Nanobody Replacements at the Surface of GEK1

The target is GEK1, a D-aminoacyl-tRNA deacylase from Arabidopsis thaliana. The site is made mostly of loops, with contributions from strands and helices.

Target sequence: MVTLIVATTADPASINPAAALLAMPGWTAGPILPPDIKSFSNKQTRVIQHDRSIVKEDDLDLRWEEATGEVVDEVIFLSRHTAVSNRPALTVHPIGVLHLKDGESPPQGGKPGWAALPSTRIGPWFRLLKKMAEAHGLVPEFEITLEATHHGPITNKPTMFLEIGSTEEYWKRQDAAQVMALLMWEGLGLGGSEEVGKWKSETGKRKVLLGIGGGHYAPRHMDIALKDDIWVGHLLSGYSLPMEDPTQTKTTPGENYIGGNWRQSIKAAFEATKASFPGGEILAHLDHKSFKGWQKKAITEFLAEESINVGKPNDFT

Starting nanobody: EVQLVESGGGLVQPGGSLRLSCAASGFTFSSYEMSWVRQAPGKGLEWVAVIYYSGSETQYVDSVKGRFTISRDNAKKSLYLQMNSLRAEDTAVYYCARMNEEWDSIGYYGMDVRGQGTLVTVSS

Predicted structure:
């Protein structure tokens, strides 16, 4: 079983970390994936380099398996981060397109109402990245942060994105690219050390964060993710939880009904998180300040109906 | 400062054509996916089309596939939408947007809308 790392030559924040990783010992050329995707191999790690949109090249895990016969265990994408604020950042996040309904076309890849299996490495690698960025003098210039679940591509195995942001100046930063390469080198154990963030069946009972609400950078959930031994699943920002204000609806089939696809979003994110963390204790953490009273009540009742346990910060131990 | 200035809207009969333009400044245009977003009277924003950095990849909402073509000229920092076979339901204010992953309550689903838009009216 192999880890598939995906880069695109169209993006310096993608190709530069990949190049930095490939400059380390042990890489050999691998097969060409149809149509013309270069690959490289080192132990149980495979790097592929395409030239298309990183969020729209779907099913690369299955395409790798079809072309090589090797089973993909997880997928790691290397990408730029873009932001309205133009803030410098190094980020880690799961993927999914939870804000769209059936029939809507997702402009940033993926498919409507879908959450990918989250990589088990999101929490542990977020903490490792923060430590490495500090040790290499990138903090406080770069903010080291999680991002809420968003965009594609479609994958079938546990997935995460590693990103450098948020402007061309920062996408090109070679010191940031080196830190991302070191994160992958150490995290995958390529230098001979023990790898970081692999979930094992005997791990069971560990706490797994499912974030509900908040902004794109998950500030309330991130405090929990910084705790030792906490694992991170999906992080649903407010934009992944469309809820129709009941005072704005003229038809109410059932006076307690709250429209929007927020139920489907939570359920998809929970089921994907559960599938990535067999035996894990999933705790939904609500960013209470991001919800009006009617929203919080509806979400809390739904979580109870679905037997999804709620956790306060102190429950993550 | 990021600026996006839309132009090319107008009144047109059903079946007609228009070409929208967007002039971009204040950022490295060639480094961003760009999109068109529209807002029909009394409706919310609807994503219409997106184009990759190089112009090599495009995607459209189903209702405009085969009728609209998004394109870009990175040297001129310009985005275009060619609209053919226009229908009454295409009546909207059309906005140019750059694509961002950050979604700090601005824009529509990661689409950074900044300009005044350009009005397209399709009417007999």
């Amino acid at each position: 079983m192999v880890t598939l790392i995906v880069a695109t030559t169209a993006d310096p924040a993608s190709i530069n970390p990949a190049a930095a990783l490939l400059a380390m010992p042990g890489w050999t050329a691998g097969p060409i994936l149809p149509p013309d995707i270069k690959s490289f191999s080192n132990k149980q790690t495979r790097v592929i380099q395409h030239d298309r949109s990183i969020v729209k090249e779907d099913d690369l895990d299955l395409r790798w398996e079809e072309a090589t016969g090797e089973v993909v265990d997880e997928v790691i994408f290397l990408s730029r981060h873009t932001a309205v604020s133009n803030r410098p950042a190094l980020t880690v996040h799961p993927i999914g397109v939870l804000h769209l309904k059936d029939g809507e076309s997702p402009p940033q890849g993926g498919k409507p109402g879908w959450a990918a299996l989250p990589s088990t490495r999101i929490g542990p690698w977020f903490r490792l990245l923060k430590k490495m960025a500090e040790a290499h003098g990138l903090v406080p210039e770069f903010e080291i942060t999680l991002e809420a679940t968003h965009h594609g591509p479609i994958t079938n195995k546990p997935t995460m994105f590693l990103e450098i942001g948020s402007t061309e100046e920062y996408w090109k930063r070679q010191d940031a690219a080196q830190v991302m390469a070191l994160l992958m080198w150490e995290g995958l154990g390529l230098g001979g050390s023990e790898e970081v963030g692999k979930w094992k069946s005997e791990t069971g009972k560990r706490k797994v964060l499912l974030g509900i609400g908040g902004g794109h950078y998950a500030p309330r959930h991130m405090d929990i993710a910084l705790k030792d031994d906490i694992w991170v699943g999906h992080l649903l920002s407010g934009y992944s939880l469309p809820m129709e204000d009941p005072t704005q609806t003229k038809t109410t089939p059932g006076e307690n009904y709250i429209g929007g696809n927020w139920r489907q979003s939570i359920k998809a994110a929970f089921e994907a998180t559960k599938a990535s963390f067999p035996g894990g204790e999933i705790l939904a953490h609500l960013d209470h300040k991001s919800f009006k009273g009617w929203q919080k009540k509806a979400i809390t009742e739904f979580l109870a109906e679905e037997s999804i346990n709620v956790g306060k910060p102190n429950d993550f131990t | 400062e990021v600026q996006l200035v839309e132009s090319g809207g107008g009144l047109v009969q059903p079946g007609g054509s228009l070409r929208l333009s967007c002039a971009a400044s204040g950022f490295t245009f060639s480094s961003y996916e760009m999109s068109w977003v529209r807002q029909a009277p009394g409706k919310g924003l609807e994503w219409v089309a997106v184009i990759y950095y190089s112009g090599s990849e495009t995607q459209y909402v189903d209702s405009v596939k085969g009728r609209f073509t998004i394109s870009r000229d990175n040297a001129k920092k310009s985005l275009y939408l060619q609209m053919n076979s226009l229908r009454a339901e295409d009546t909207a204010v059309y906005y140019c947007a750059r694509m961002n992953e950050e979604w700090d309550s601005i824009g529509y689903y990661g689409m950074d809308v900044r300009g005044q838009g350009t009005l397209v009216t399709v009417s007999s």

All structures and binding outcomes here are predictions from modeled complexes, not measurements. Numbering is sequential along each chain and follows no antibody scheme. Each mutant is made from, and compared with, the incumbent, the best design so far.

At the start, the binder's CDR1 loop meets target Arg80, Glu168 and Trp171, and CDR2 lies against target Arg52 and Ser53. CDR3 runs along target His81 to Ser85 and reaches His150, His151, His216 and Tyr217.

Problem: How does S31W+E57Y, which puts aromatic rings in CDR1 and CDR2, fare?

Solution: It ranks far lower, and the start remains the incumbent. Binder Ser31 rests against target Trp171 and hydrogen-bonds through its backbone to Arg80, while binder Glu57 forms a salt bridge with target Arg52. The mutant cannot be placed reliably. Crowding at 31 and loss of the charge pair are both plausible causes.

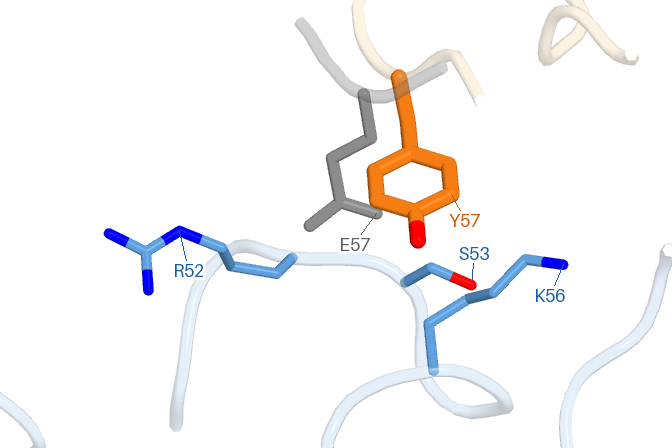
E57Y beside target Arg52, Ser53 and Lys56, with the old side chain gray, the new one orange and target residues blue. Only one of the repeated predictions is pictured each time, with dashes for its possible hydrogen bonds; some don't hold up in repeat predictions, and the text doesn't count them.

Problem: What follows from Q59D+I106S, in CDR2 and CDR3?

Solution: This mutant is predicted to bind far more tightly and becomes the incumbent. Binder Gln59 hydrogen-bonds to target Ser105 and the Pro106 backbone, whereas Asp59 forms a salt bridge with target Lys56. Binder position 106 makes no lasting contact as either isoleucine or serine. The charge pair is an appealing explanation, but neither replacement is tested alone.

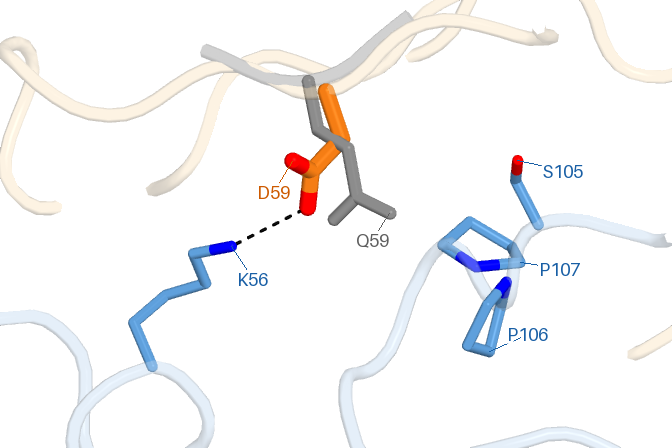
Q59D with target Lys56, Ser105, Pro106 and Pro107.

Problem: D59Q+Y109W restores the glutamine and enlarges a CDR3 ring. What is the result?

Solution: The pair is predicted to be highly damaging. In the incumbent, Asp59 pairs with target Lys56 and Tyr109 leans on target His99; the mutant has no dependable pose. Neutral glutamine cannot keep a salt bridge, but the larger ring may also fit poorly.

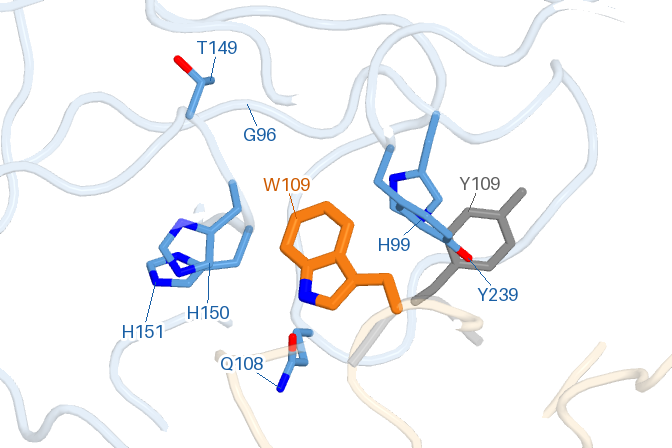
Y109W among target His99, Gln108, His150, His151 and Tyr239.

Problem: Where does S31I+D59Q, with a branched hydrocarbon side chain in CDR1, rank?

Solution: It ranks far lower. Binder Ser31 contacts target Arg80 and Trp171, and binder Asp59 pairs with Lys56, but the mutant's placement is too uncertain to assign new contacts. Isoleucine, like tryptophan, may be too bulky at 31, although the missing charge at 59 confounds that reading.

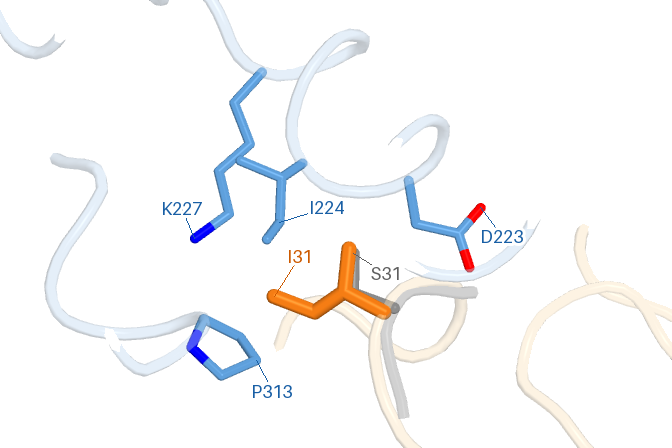
S31I with target Asp223, Ile224, Lys227 and Pro313, the old binder laid onto the new pose.

Problem: What does S54T+D59Q, entirely within CDR2, do?

Solution: It is predicted to destabilize the complex greatly, and again no trustworthy pose emerges. Binder Ser54 fits against target Arg52 and Ser53, hydrogen-bonding to the latter through both backbone and side chain. Threonine keeps the hydroxyl but adds a methyl group that may not fit. These three D59Q mutants all give up the partner for target Lys56, which suggests a shared cause without proving one.

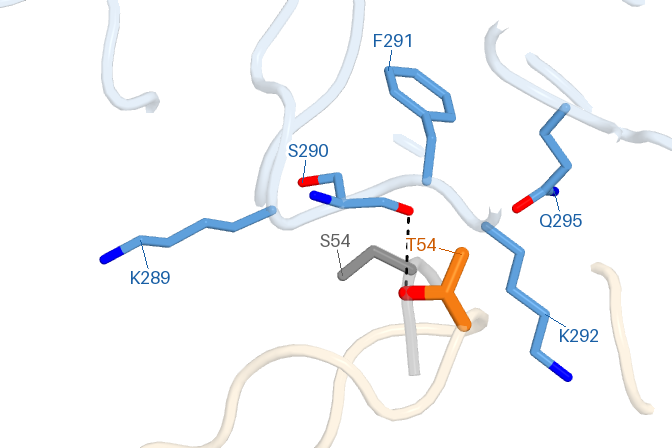
S54T with target Lys289, Phe291, Lys292 and Gln295, the old binder overlaid on the new pose.

Problem: How does the single CDR3 replacement N100T compare?

Solution: It is predicted to strengthen binding and is carried forward. Binder Asn100 touches target Val84, whereas Thr100 sits against Thr82. Binder Glu101 gains hydrogen bonds to target His150 and the Thr82 backbone, and binder Tyr109 now meets target Gln108. The compact, branched threonine may seat CDR3 better along this target loop.

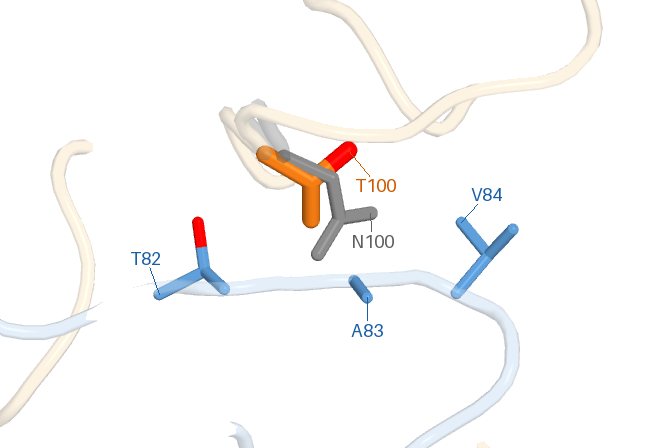
N100T beside target Thr82, Ala83 and Val84.

Problem: M111L exchanges one hydrophobic CDR3 side chain for another. What happens?

Solution: Much weaker binding is predicted. Binder Met111 lies against target Pro107, but Leu111 keeps no consistent contact. Despite gains elsewhere, binder Thr100 also loses its packing with target Thr82, as does binder Tyr53 with target Asp11. Methionine's long, flexible chain probably reaches a proline ring that the shorter, branched leucine cannot.

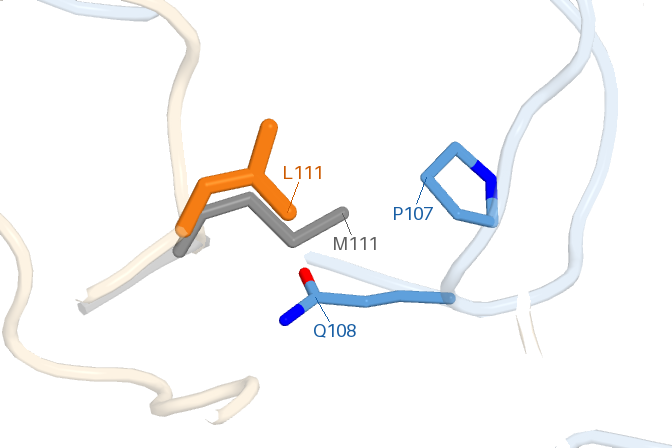
M111L with target Pro107 and Gln108.

Problem: What is the effect of E102S, which puts a small hydroxyl side chain in CDR3?

Solution: The mutant ranks far lower. Binder Glu102 makes backbone-to-backbone hydrogen bonds with target Thr82 and Val84, nestles against Ala83, His216 and Tyr217, and hydrogen-bonds to Ser85 and Tyr217. Ser102 merely rests against target Val84. A short, neutral side chain seems unable to sustain this polar network.

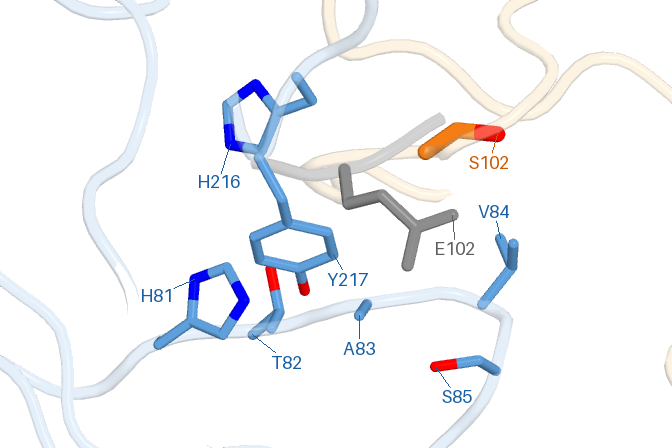
E102S with target His81 to Ser85, His216 and Tyr217.

Problem: And E102A, which leaves a methyl group there?

Solution: This too is predicted to weaken binding greatly. Ala102 keeps glutamate's backbone bonds and its packing with target Ala83, His216 and Tyr217, but loses the hydrogen bonds to Ser85 and Tyr217. Neighboring binder Glu101 loses its bonds to target His150 and His216. Backbone pairing and packing at 102 therefore appear insufficient without the carboxylate.

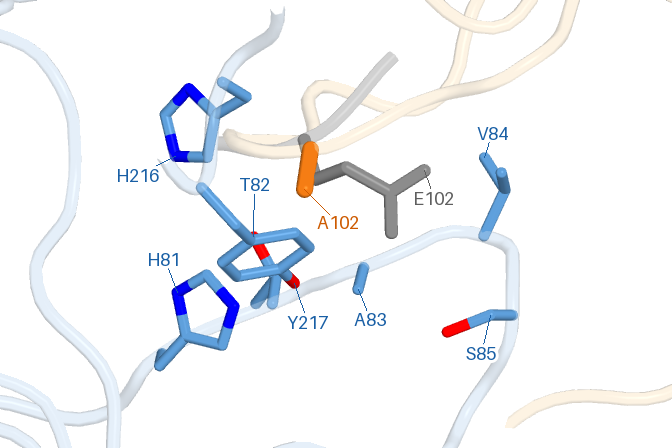
E102A with target His81 to Ser85, His216 and Tyr217.

Problem: How about E102D, which shortens the side chain by one carbon?

Solution: The replacement is predicted to be advantageous, giving a new incumbent. Asp102 fits against target Ala83, Val84, His216 and Tyr217 and hydrogen-bonds to the Val84 backbone, while binder Trp103 gains contact with target His99, Gln108 and His150. Together with the serine and alanine results, this suggests that an acid suits the position. However, glutamate's bonds to target Ser85 and Tyr217 disappear, as do those of binder Glu101 to target His150 and His151, so the contacts only partly explain the gain.

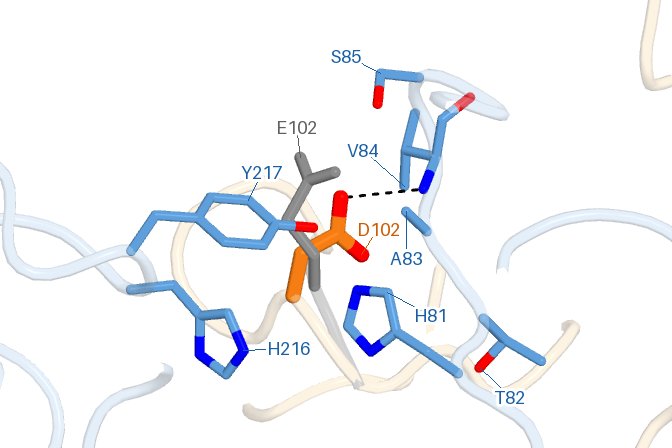
E102D with target His81 to Ser85, His216 and Tyr217.

Problem: What comes of S54N, an amide for a hydroxyl in CDR2?

Solution: Severe destabilization of the complex is predicted. Binder Ser54's close fit with target Arg52 and Ser53 is gone, and Asn54 only grazes target Ala10. The binder shifts, breaking contacts from its Thr28 to target Glu168 and from its Ser31 to target Arg80 and Trp171. Position 54 may have room for little more than serine, which also fits the threonine mutant.

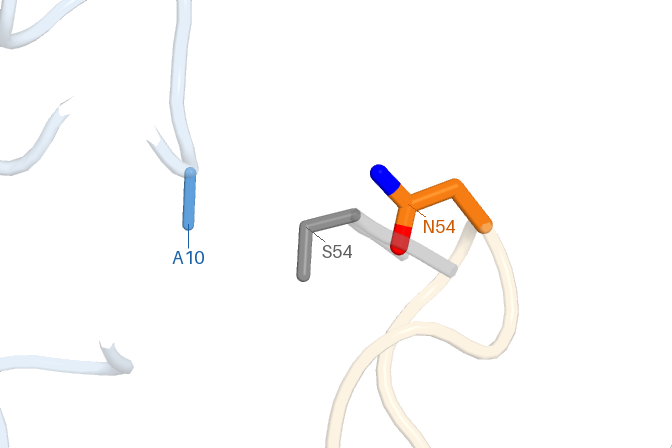
S54N near target Ala10, the old binder laid onto the new pose.

Problem: Where does M99Y, with a ring at the base of CDR3, stand?

Solution: It is predicted to be tolerated, ranking about the same, so the incumbent keeps Met99. Either side chain lies against target Gln108. Elsewhere, binder Glu33 gains a hydrogen bond to that glutamine while binder Thr28 loses its bond to target Glu168; such changes may offset each other.

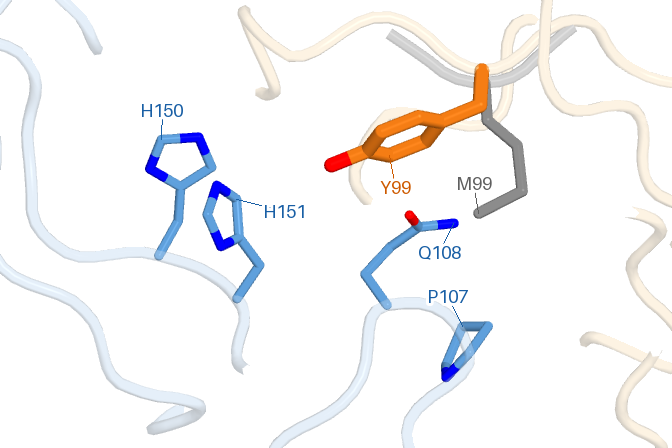
M99Y with target Pro107, Gln108, His150 and His151.

Problem: Binder Glu101, in CDR3, lies near both histidines and acids of the target. What does E101Y do?

Solution: It ranks far lower. Although close to the like charges of target Glu147 and Glu163, Glu101 tucks among target His81, His150 and His151, hydrogen-bonds to His81, and bonds through its backbone to Thr82 and His216. Tyrosine yields no reliable pose. Any relief of repulsion is presumably outweighed by forcing a large ring into this polar cluster.

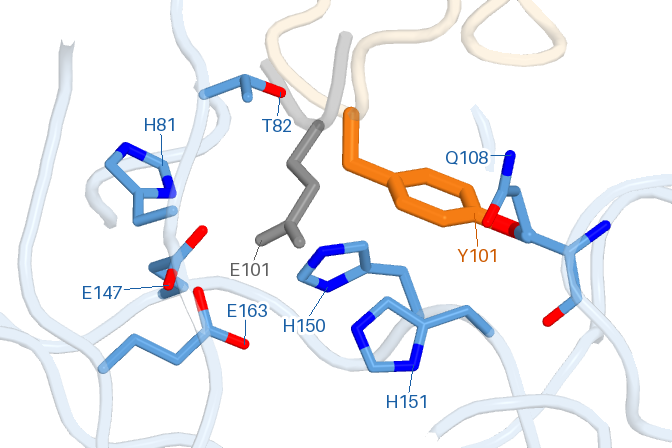
E101Y among target His81, Glu147, His150, His151 and Glu163.

Problem: How does Y52N+S105M, spanning CDR2 and CDR3, perform?

Solution: It is predicted to bind more weakly and is not kept. Binder Tyr52 covers target Ser53, Val55 and Lys56 and hydrogen-bonds to the Pro107 backbone, while Asn52 has no persistent contact. Binder position 105 touches target Val84 as either serine or methionine. Losing the ring is the likelier cause, though the two replacements are not separated.

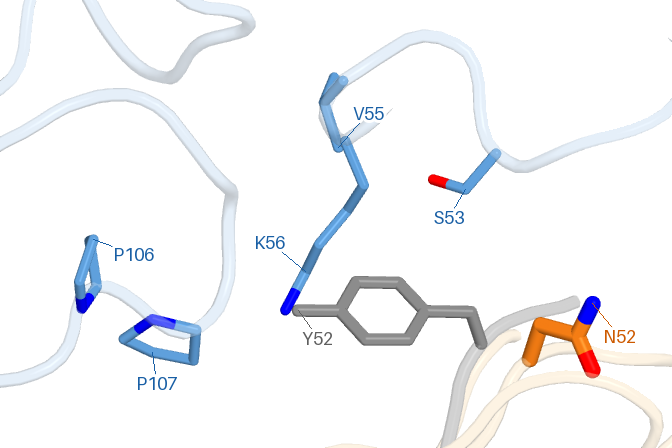
Y52N with target Ser53, Val55, Lys56, Pro106 and Pro107.

The best design overall carries Q59D+N100T+E102D+I106S. It ranks far higher than the start, and its interface is predicted with confidence.

Final nanobody: EVQLVESGGGLVQPGGSLRLSCAASGFTFSSYEMSWVRQAPGKGLEWVAVIYYSGSETDYVDSVKGRFTISRDNAKKSLYLQMNSLRAEDTAVYYCARMTEDWDSSGYYGMDVRGQGTLVTVSS

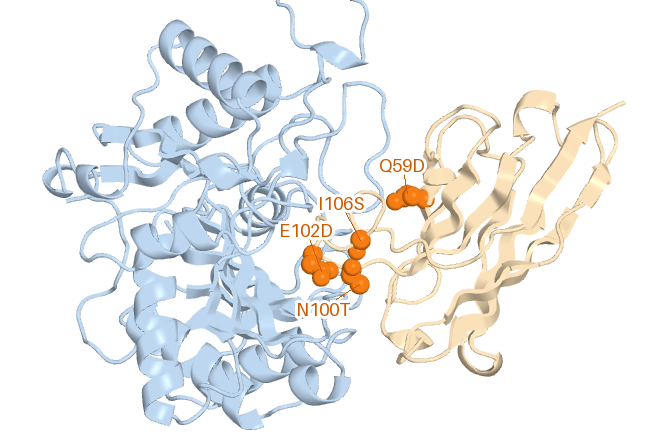
The whole final complex, with the target pale blue, the binder pale orange and side chains that differ from the start as orange spheres.

The predictions favor a CDR3 that follows the target's His81 to Ser85 loop, with threonine at binder position 100, glutamate at 101 among the target histidines, and an acid at 102, preferably aspartate. Binder Trp103 and Tyr109 supply aromatic contact with target His99 and Tyr239, and methionine at 111 reaches target Pro107. Position 99 accepts methionine or tyrosine.

In CDR2, they favor a small serine at 54 against target Ser53. With less certainty, because the evidence comes from paired replacements, they also favor tyrosine at 52, acids at 57 and 59 facing target Arg52 and Lys56, and serine at 31 in CDR1. They argue against adding bulk at 54 or 101, removing the acid at 102, or substituting leucine at 111.